The target was the PTS EIIA type-4 domain-containing protein from Orbaceae.

Target sequence: MIKVLIVTHGKLAEGIVNTINMLIGDKQDITYINAYIDSSDFTIQAEDFLKKYQHNSQIIVFTDLNGGSVNQKFAQLKSCYSFHLITGFNLPLVLEVILTDMQLSDENLTEIIEQSRQEMQLVNIQPQKLLEDNQFFDD

Starting minibinder sequence: MSLSKYFKVASDPKLYIALIMVRIAKRIVRDEGEKGYKKAVKLIKKAAKAVDKKEAKFLKKLAKKEGLPEIVYSALDEN

Predicted structure:
């Protein structure tokens, strides 16, 4: 069983979870923390989550900015807790992890990350070129 | 695999989600063999529920072409 935590500067984490729930059509069991939106300390909420699931689940944590303060605090927490830390996520990455809903090896996570990175493109595909590729290879 | 082409032309977010489920099912079968069939079938049944009958037929052709075993891709027949 995997447990997912999404932590971001501001309400991005909430927005991503709401978007995932809308796309899948069912409420997913995903925890989010909107860091720095008030005086609360997000690390308290983070440690409560990590302690709750540390011994019975694979924990995957997504942070927004690589090297940002949220990411750095979770990097420090790896000295005390066992979890996978992924930063700079996009929607396809989080979707696939959530939809998998089973243990993911380092190799699986690396593959999913690389596949999700390919979704970030400058859109410049001509319609006839795309149609020819689909017709030739997928019929 | 060739799944990335279909993500670009999916007009319905439900089809996009189902395509991800097929990709996950393929990875499970690749990594776990027959031990993964029950998990892969569960995902394919979710994909079948998410899409209409025309889309389910398309997904079945794709899953078969991608090498998923019949015990897995036949779950798309229950749309």

All structures and changes in binding described here were predicted by a computer model, and none was measured.

## Candidate 1: K5->E

K5, on the binder's first helix, had no consistent contact with the target. Reversing its charge was predicted to be neutral, so the starting design remained the current lead. The glutamate found no partner either, which probably explains the tolerance. Elsewhere, binder P13 settled against target L23 without apparent benefit.

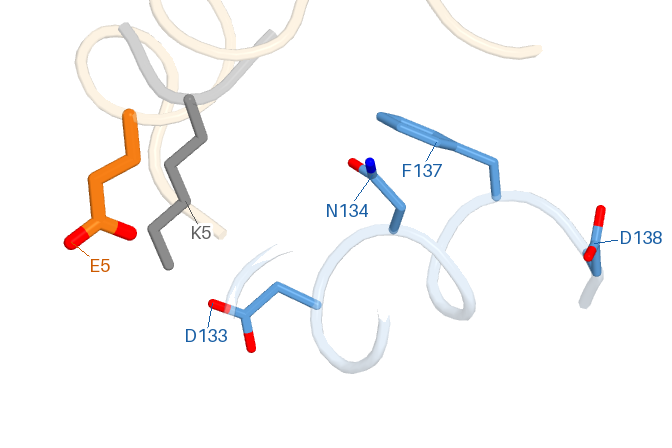
K5->E is shown with the old side chain in gray, the new one in orange, and target D133, N134, F137 and D138 in blue. Here and below, any dashes link polar atoms that lie close in one sampled model; the text goes by what most predictions agree on, which may be fewer bonds.

## Candidate 2: V9->R + I17->Y

V9 on helix 1 had no regular partner, while I17 on helix 2 rested against target L95 and L99. The pair was predicted to be deleterious and was dropped.

The binder shifted on the target. R9 stayed unengaged, Y17 lay against target I24 and L99, and binder P13 and M21 met target L23 and L99, respectively. Tyrosine may have been too bulky to fit this hydrophobic patch as isoleucine had, although neither mutation was tested alone.

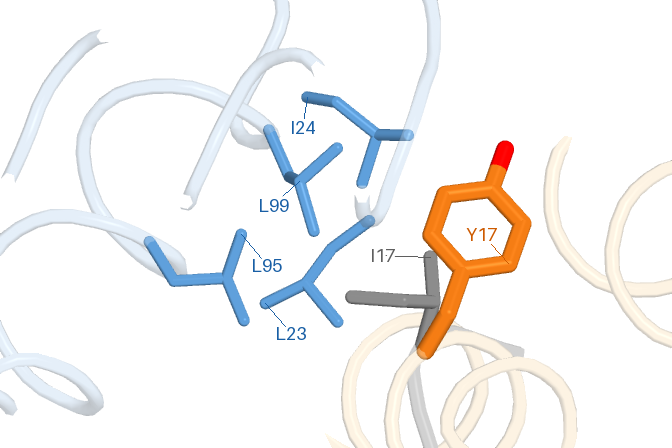
I17->Y is shown with target L23, I24, L95 and L99.

## Candidate 3: R27->Y + I28->G

On helix 2, R27 formed a salt bridge with target E96, hydrogen-bonded to T100 and leaned on I112. Its neighbor I28 covered target M102. Replacing both was predicted to be strongly deleterious.

Y27 lay against target L104, N108 and I112 but made neither of arginine's polar interactions, and G28 hardly reached M102. Binder K26 gained a salt bridge to target E111, and binder R30 took over from D31 in bonding to target N108. These gains apparently could not make up for the losses. Glycine may also have destabilized the helix.

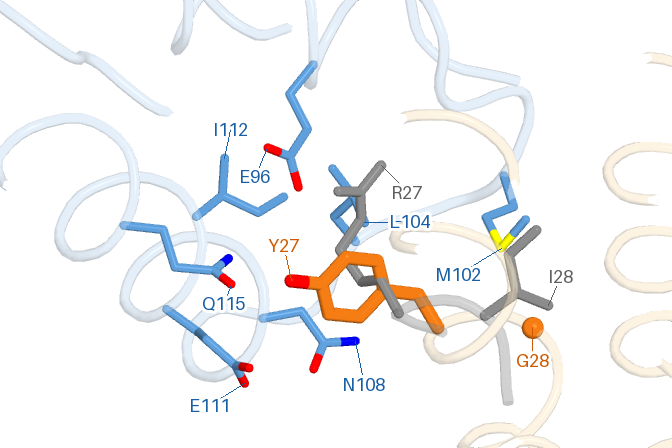
R27->Y + I28->G is shown with the old binder overlaid on the new pose, among target residues including E96, M102, L104, N108 and I112.

## Candidate 4: I24->Y + R27->Y

Binder I24 sat against target E96, L99 and T100, one helical turn from R27 and its salt bridge to E96. The double tyrosine substitution was predicted to be strongly deleterious. The binder could not be placed reliably on the target, so no new contacts could be assigned. Plausibly, the large rings crowded a closely fitted surface while a useful positive charge was lost.

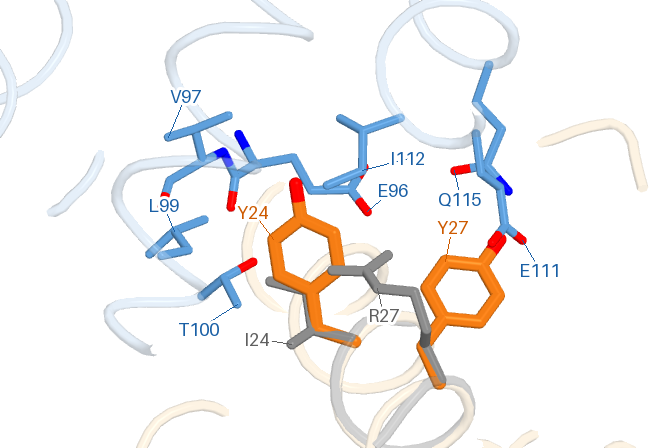
I24->Y + R27->Y is overlaid on the earlier design's pose, with target residues including E96, L99, T100 and I112.

## Candidate 5: I28->L + D31->A

Toward the end of helix 2, I28 contacted target M102 and D31 hydrogen-bonded to target N108. This candidate was predicted to be deleterious and was not kept.

L28 still met M102, but A31 only grazed that residue and could not bond to N108. Binder I17 also lost target L95 and L99, and R27 lost its bond to target T100. New contacts formed from binder P13, R27 and K39 to target L23, E111 and the D101 backbone, respectively. These modest substitutions seem to have unsettled the fit along the helix, though their separate effects were unclear.

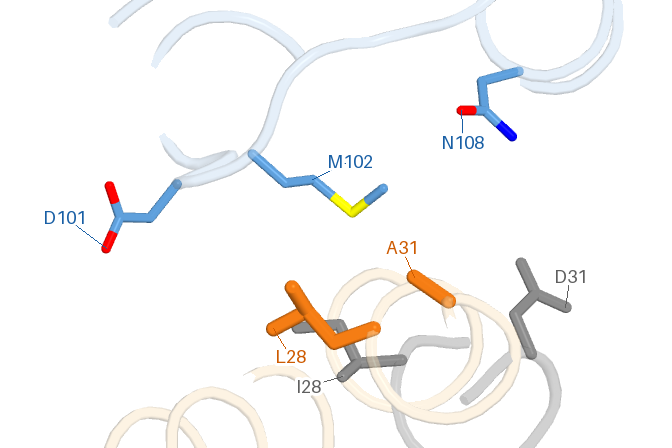
I28->L + D31->A is shown with target D101, M102 and N108.

## Candidate 6: R30->Y + K65->N

R30 on helix 2 made a salt bridge with target E111, whereas K65 on helix 4 had no lasting target contact. Together, the mutations were predicted to be deleterious.

Neither new residue engaged the target, and the binder moved, bringing its P13 against target L23 and its R27 against target N108. Losing the charge pair with E111 was the likeliest cause, but an effect of K65->N could not be excluded.

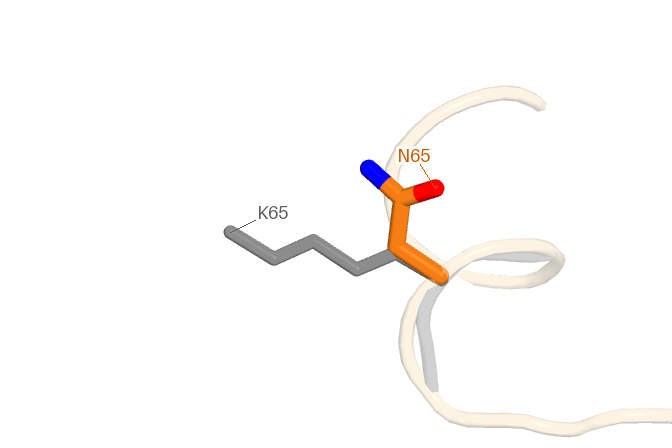
K65->N is shown with the old binder overlaid on the new pose and no target residue near enough to draw.

## Candidate 7: L43->K

L43, on helix 3, only brushed target L99. Lysine here was predicted to be beneficial, and this candidate became the current lead.

K43 hydrogen-bonded to the backbone of target L99 and T100, while binder P13 and M21 gained contacts with target L23 and L99, respectively. L99 and T100 lie at the end of a target helix, where backbone carbonyls often lack partners within the helix. A long side chain ending in a positively charged hydrogen bond donor probably suited that spot better than leucine, which has no such group.

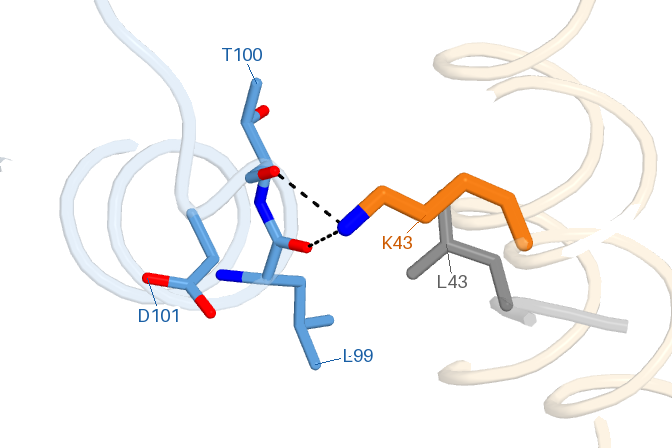
L43->K is shown with target L99, T100 and D101.

## Candidate 8: R30->S

In the current lead, now carrying K43, R30 still paired with target E111. Shortening it to serine was predicted to be deleterious. S30 had no stable partner, and a new contact between binder F58 and target F136 did not compensate. This single mutation supported the reading of candidate 6: both a large and a small uncharged residue gave up a salt bridge that appeared to matter.

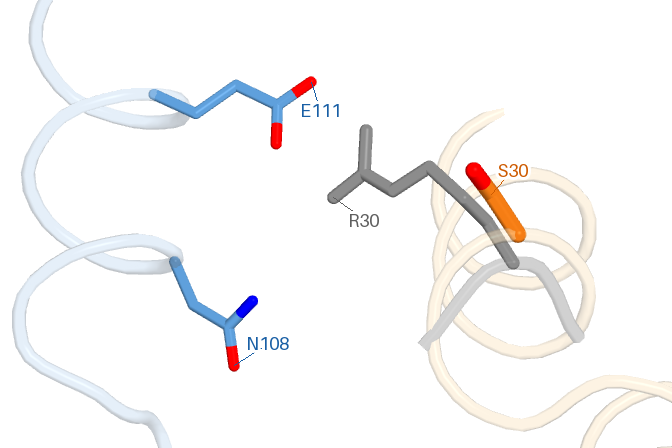
R30->S is shown with target N108 and E111.

## Candidate 9: I20->V + R23->M

On helix 2, I20 nestled against target L95, E96 and L99, and R23 formed a salt bridge with E96 while lying along target Q115. The combination was predicted to be deleterious.

V20 kept E96 and L99 but lost L95, and M23 only skimmed E96 and Q115. A hydrogen bond from binder Y16 to target E119 also disappeared. Methionine's lack of charge offered a likely explanation, but this candidate alone could not separate that from valine's smaller size.

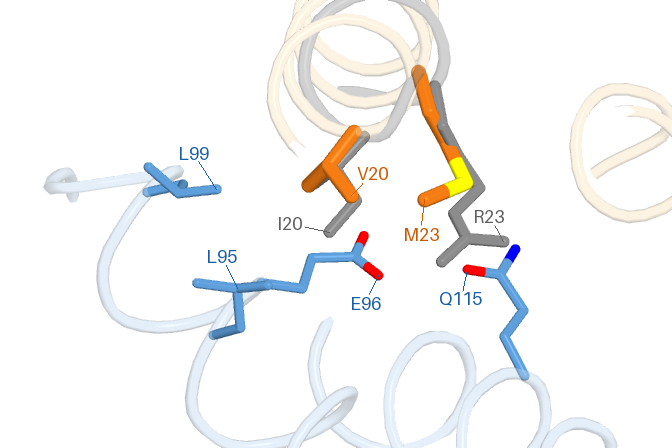
I20->V + R23->M is shown with target L95, E96, L99 and Q115.

## Candidate 10: R23->K

Here R23, the partner of target E96 and Q115, was changed alone. The swap was predicted to be neutral, leaving the current lead in place.

K23 preserved the salt bridge to E96 and hydrogen-bonded to Q115, suggesting that a long, positive side chain mattered more than arginine's particular shape. The bond from binder Y16 to target E119 was lost again, this time without evident cost.

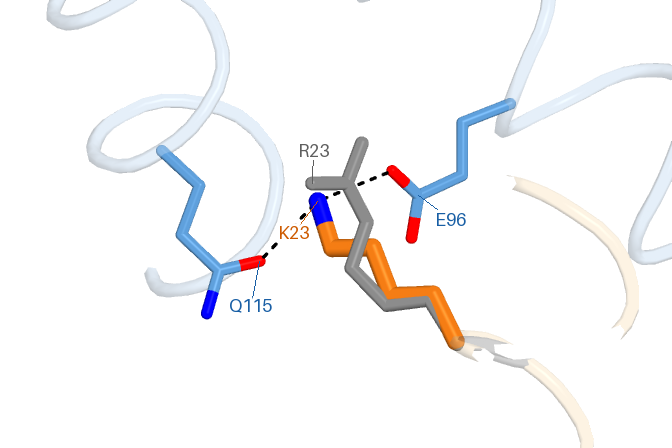
R23->K is shown with target E96 and Q115.

## Candidate 11: K8->Q

K8 on helix 1 made only glancing contact with target Q121. Glutamine was predicted to be neutral and was not adopted. Q8 rested against target I125, and binder K54 and F58 met target F137 and F136, respectively. The added contacts brought no clear gain, perhaps because they involved the target's C-terminal stretch, which may be flexible.

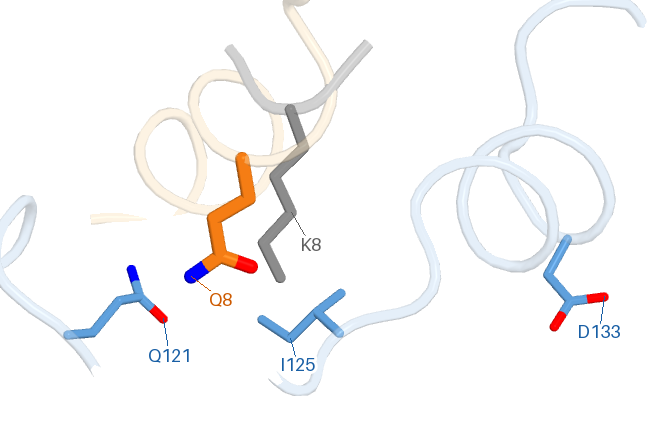
K8->Q is shown with target Q121, I125 and D133.

## Candidate 12: K8->L

The same lysine, just within reach of target Q121, was next replaced with a hydrophobic residue. This too was predicted to be neutral, and K8 stayed. L8 made no persistent contact. With charged, polar and nonpolar residues faring alike, position 8 seemed to contribute little.

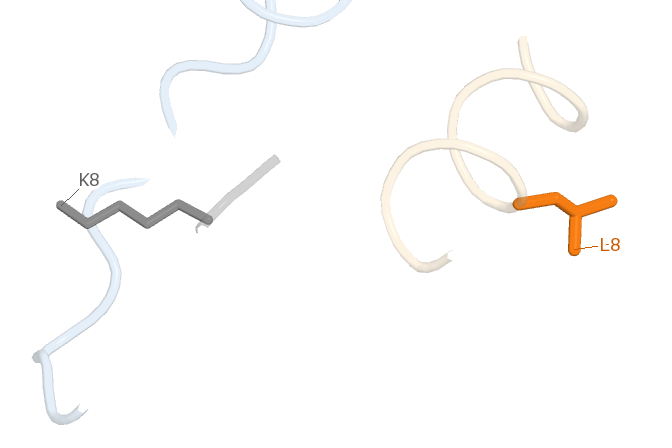
K8->L is shown with the old binder overlaid on the new pose and no target residue within drawing range.

## Candidate 13: D12->N + M21->L

D12, in the loop before helix 2, had no regular target partner, and M21 on that helix lay against target L99. The pair was predicted to be beneficial, so both mutations joined K43 in the current lead.

N12 remained unengaged and L21 still contacted L99, so the contacts did not explain the gain. Leucine may have offered a less flexible hydrophobic fit, or removing a negative charge may have helped against an acidic target. Neither mutation could be credited alone.

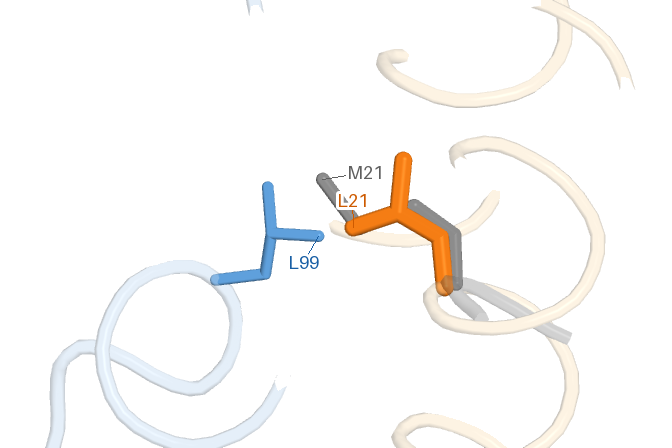
M21->L is shown with target L99.

## Candidate 14: K43->E

K43 was hydrogen-bonded to the backbone of target L99 and T100 and also rested against T100. The charge reversal was predicted to be strongly deleterious, and lysine was retained.

Glutamate could not donate those hydrogen bonds, and it placed a negative charge near target D101. Lost bonding and added repulsion probably both contributed, outweighing a new contact between binder I17 and target I24.

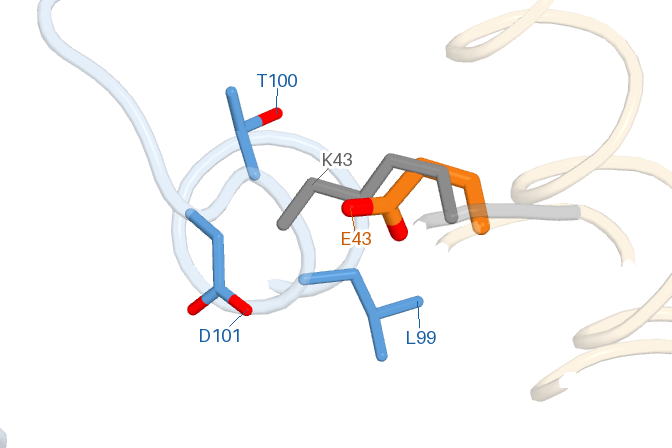
K43->E is shown with target L99, T100 and D101.

## Candidate 15: L3->I + E78->H

L3 on helix 1 and E78 in the binder's C-terminal loop both lacked consistent target contacts. Changing them was predicted to be neutral, and neither mutation was carried forward. I3 just reached target E119, H78 stayed free, and binder K39 came against target M102. Both mutated sites were probably too peripheral to matter much.

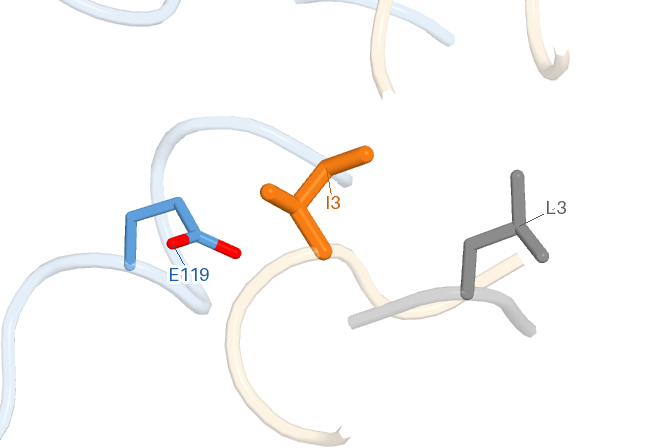
L3->I is shown with target E119, with the old binder overlaid on the new pose.

## Candidate 16: R23->S + R27->N

Both binder arginines formed salt bridges with target E96. R23 also hydrogen-bonded to target Q115, while R27 bonded to target T100 and contacted I112. Exchanging them for short polar residues was predicted to be strongly deleterious.

S23 had no stable contact and N27 scarcely reached E96, although binder V9 picked up target F137. Polarity alone was apparently insufficient, as this site seemed to call for both length and positive charge.

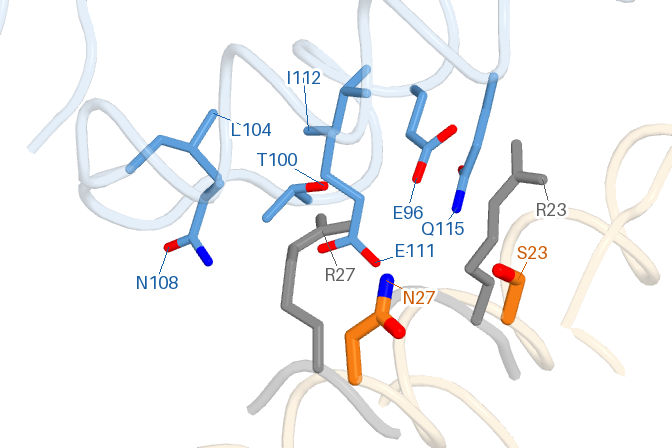
R23->S + R27->N is shown among target residues including E96, T100, I112 and Q115.

## Candidate 17: I20->V + K46->R

I20 contacted target L95, E96 and L99, while K46 on helix 3 lightly touched target I24 and L99. The result was predicted to be neutral, so the current lead stood.

V20 again lost L95, and R46 made only marginal contacts with target I24, D26, Q28 and L99. Binder Y16 lost its bond to target E119, and binder K39 gained target M102. The tolerance of valine here pointed to R23->M as the main liability in candidate 9, though the background and accompanying mutation differed.

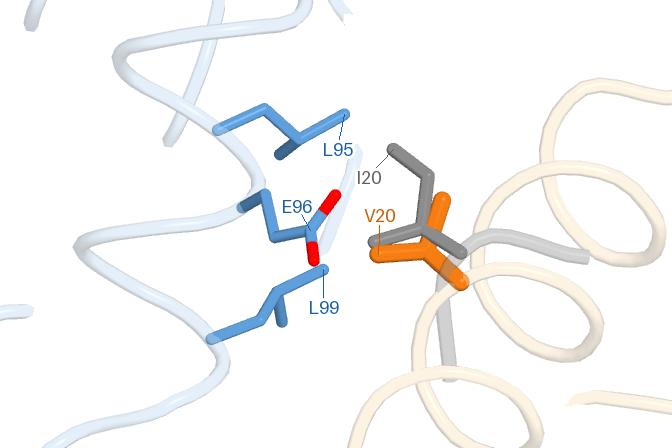
I20->V is shown with target L95, E96 and L99.

## The final design and what the predictions favored

The best design was candidate 13, carrying D12->N + M21->L + L43->K. Relative to the start, these mutations together were predicted to be strongly beneficial.

Final sequence: MSLSKYFKVASNPKLYIALILVRIAKRIVRDEGEKGYKKAVKKIKKAAKAVDKKEAKFLKKLAKKEGLPEIVYSALDEN

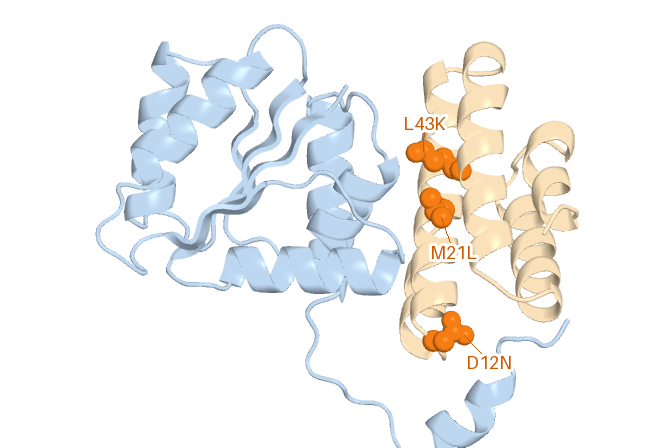
The final complex is shown with the target in pale blue, the binder in pale orange, and the side chains changed from the start as orange spheres.

The predictions favored a binder whose helix 2 presented aliphatic side chains at positions 17, 20, 21 and 24 to the target surface around L95 and L99, with I28 covering target M102. Valine appeared tolerable at 20, and leucine at 21 was favored together with asparagine at 12.

Beside that patch, the predictions favored long, positive side chains: binder R23 and R27 for target E96, and binder R30 for target E111. Lysine also served at 23. Binder D31 supplied a hydrogen bond to target N108. The clearest single gain came from lysine at binder position 43, donating hydrogen bonds to the target backbone at L99 and T100.

Binder V9, L15, K54, E55 and F58 gathered around target F136 and F137 in the final, confidently predicted interface, but no candidate isolated their value. Mutations at binder positions 3, 5, 8 and 78 made little difference.

The predictions argued against an acidic residue at 43 and against losing the positive charge at 23, 27 or 30. Tyrosine at 17 or 24, glycine at 28, and I28->L + D31->A also looked best avoided, although these substitutions, like the charge losses at 23 and 27, were only tested in pairs.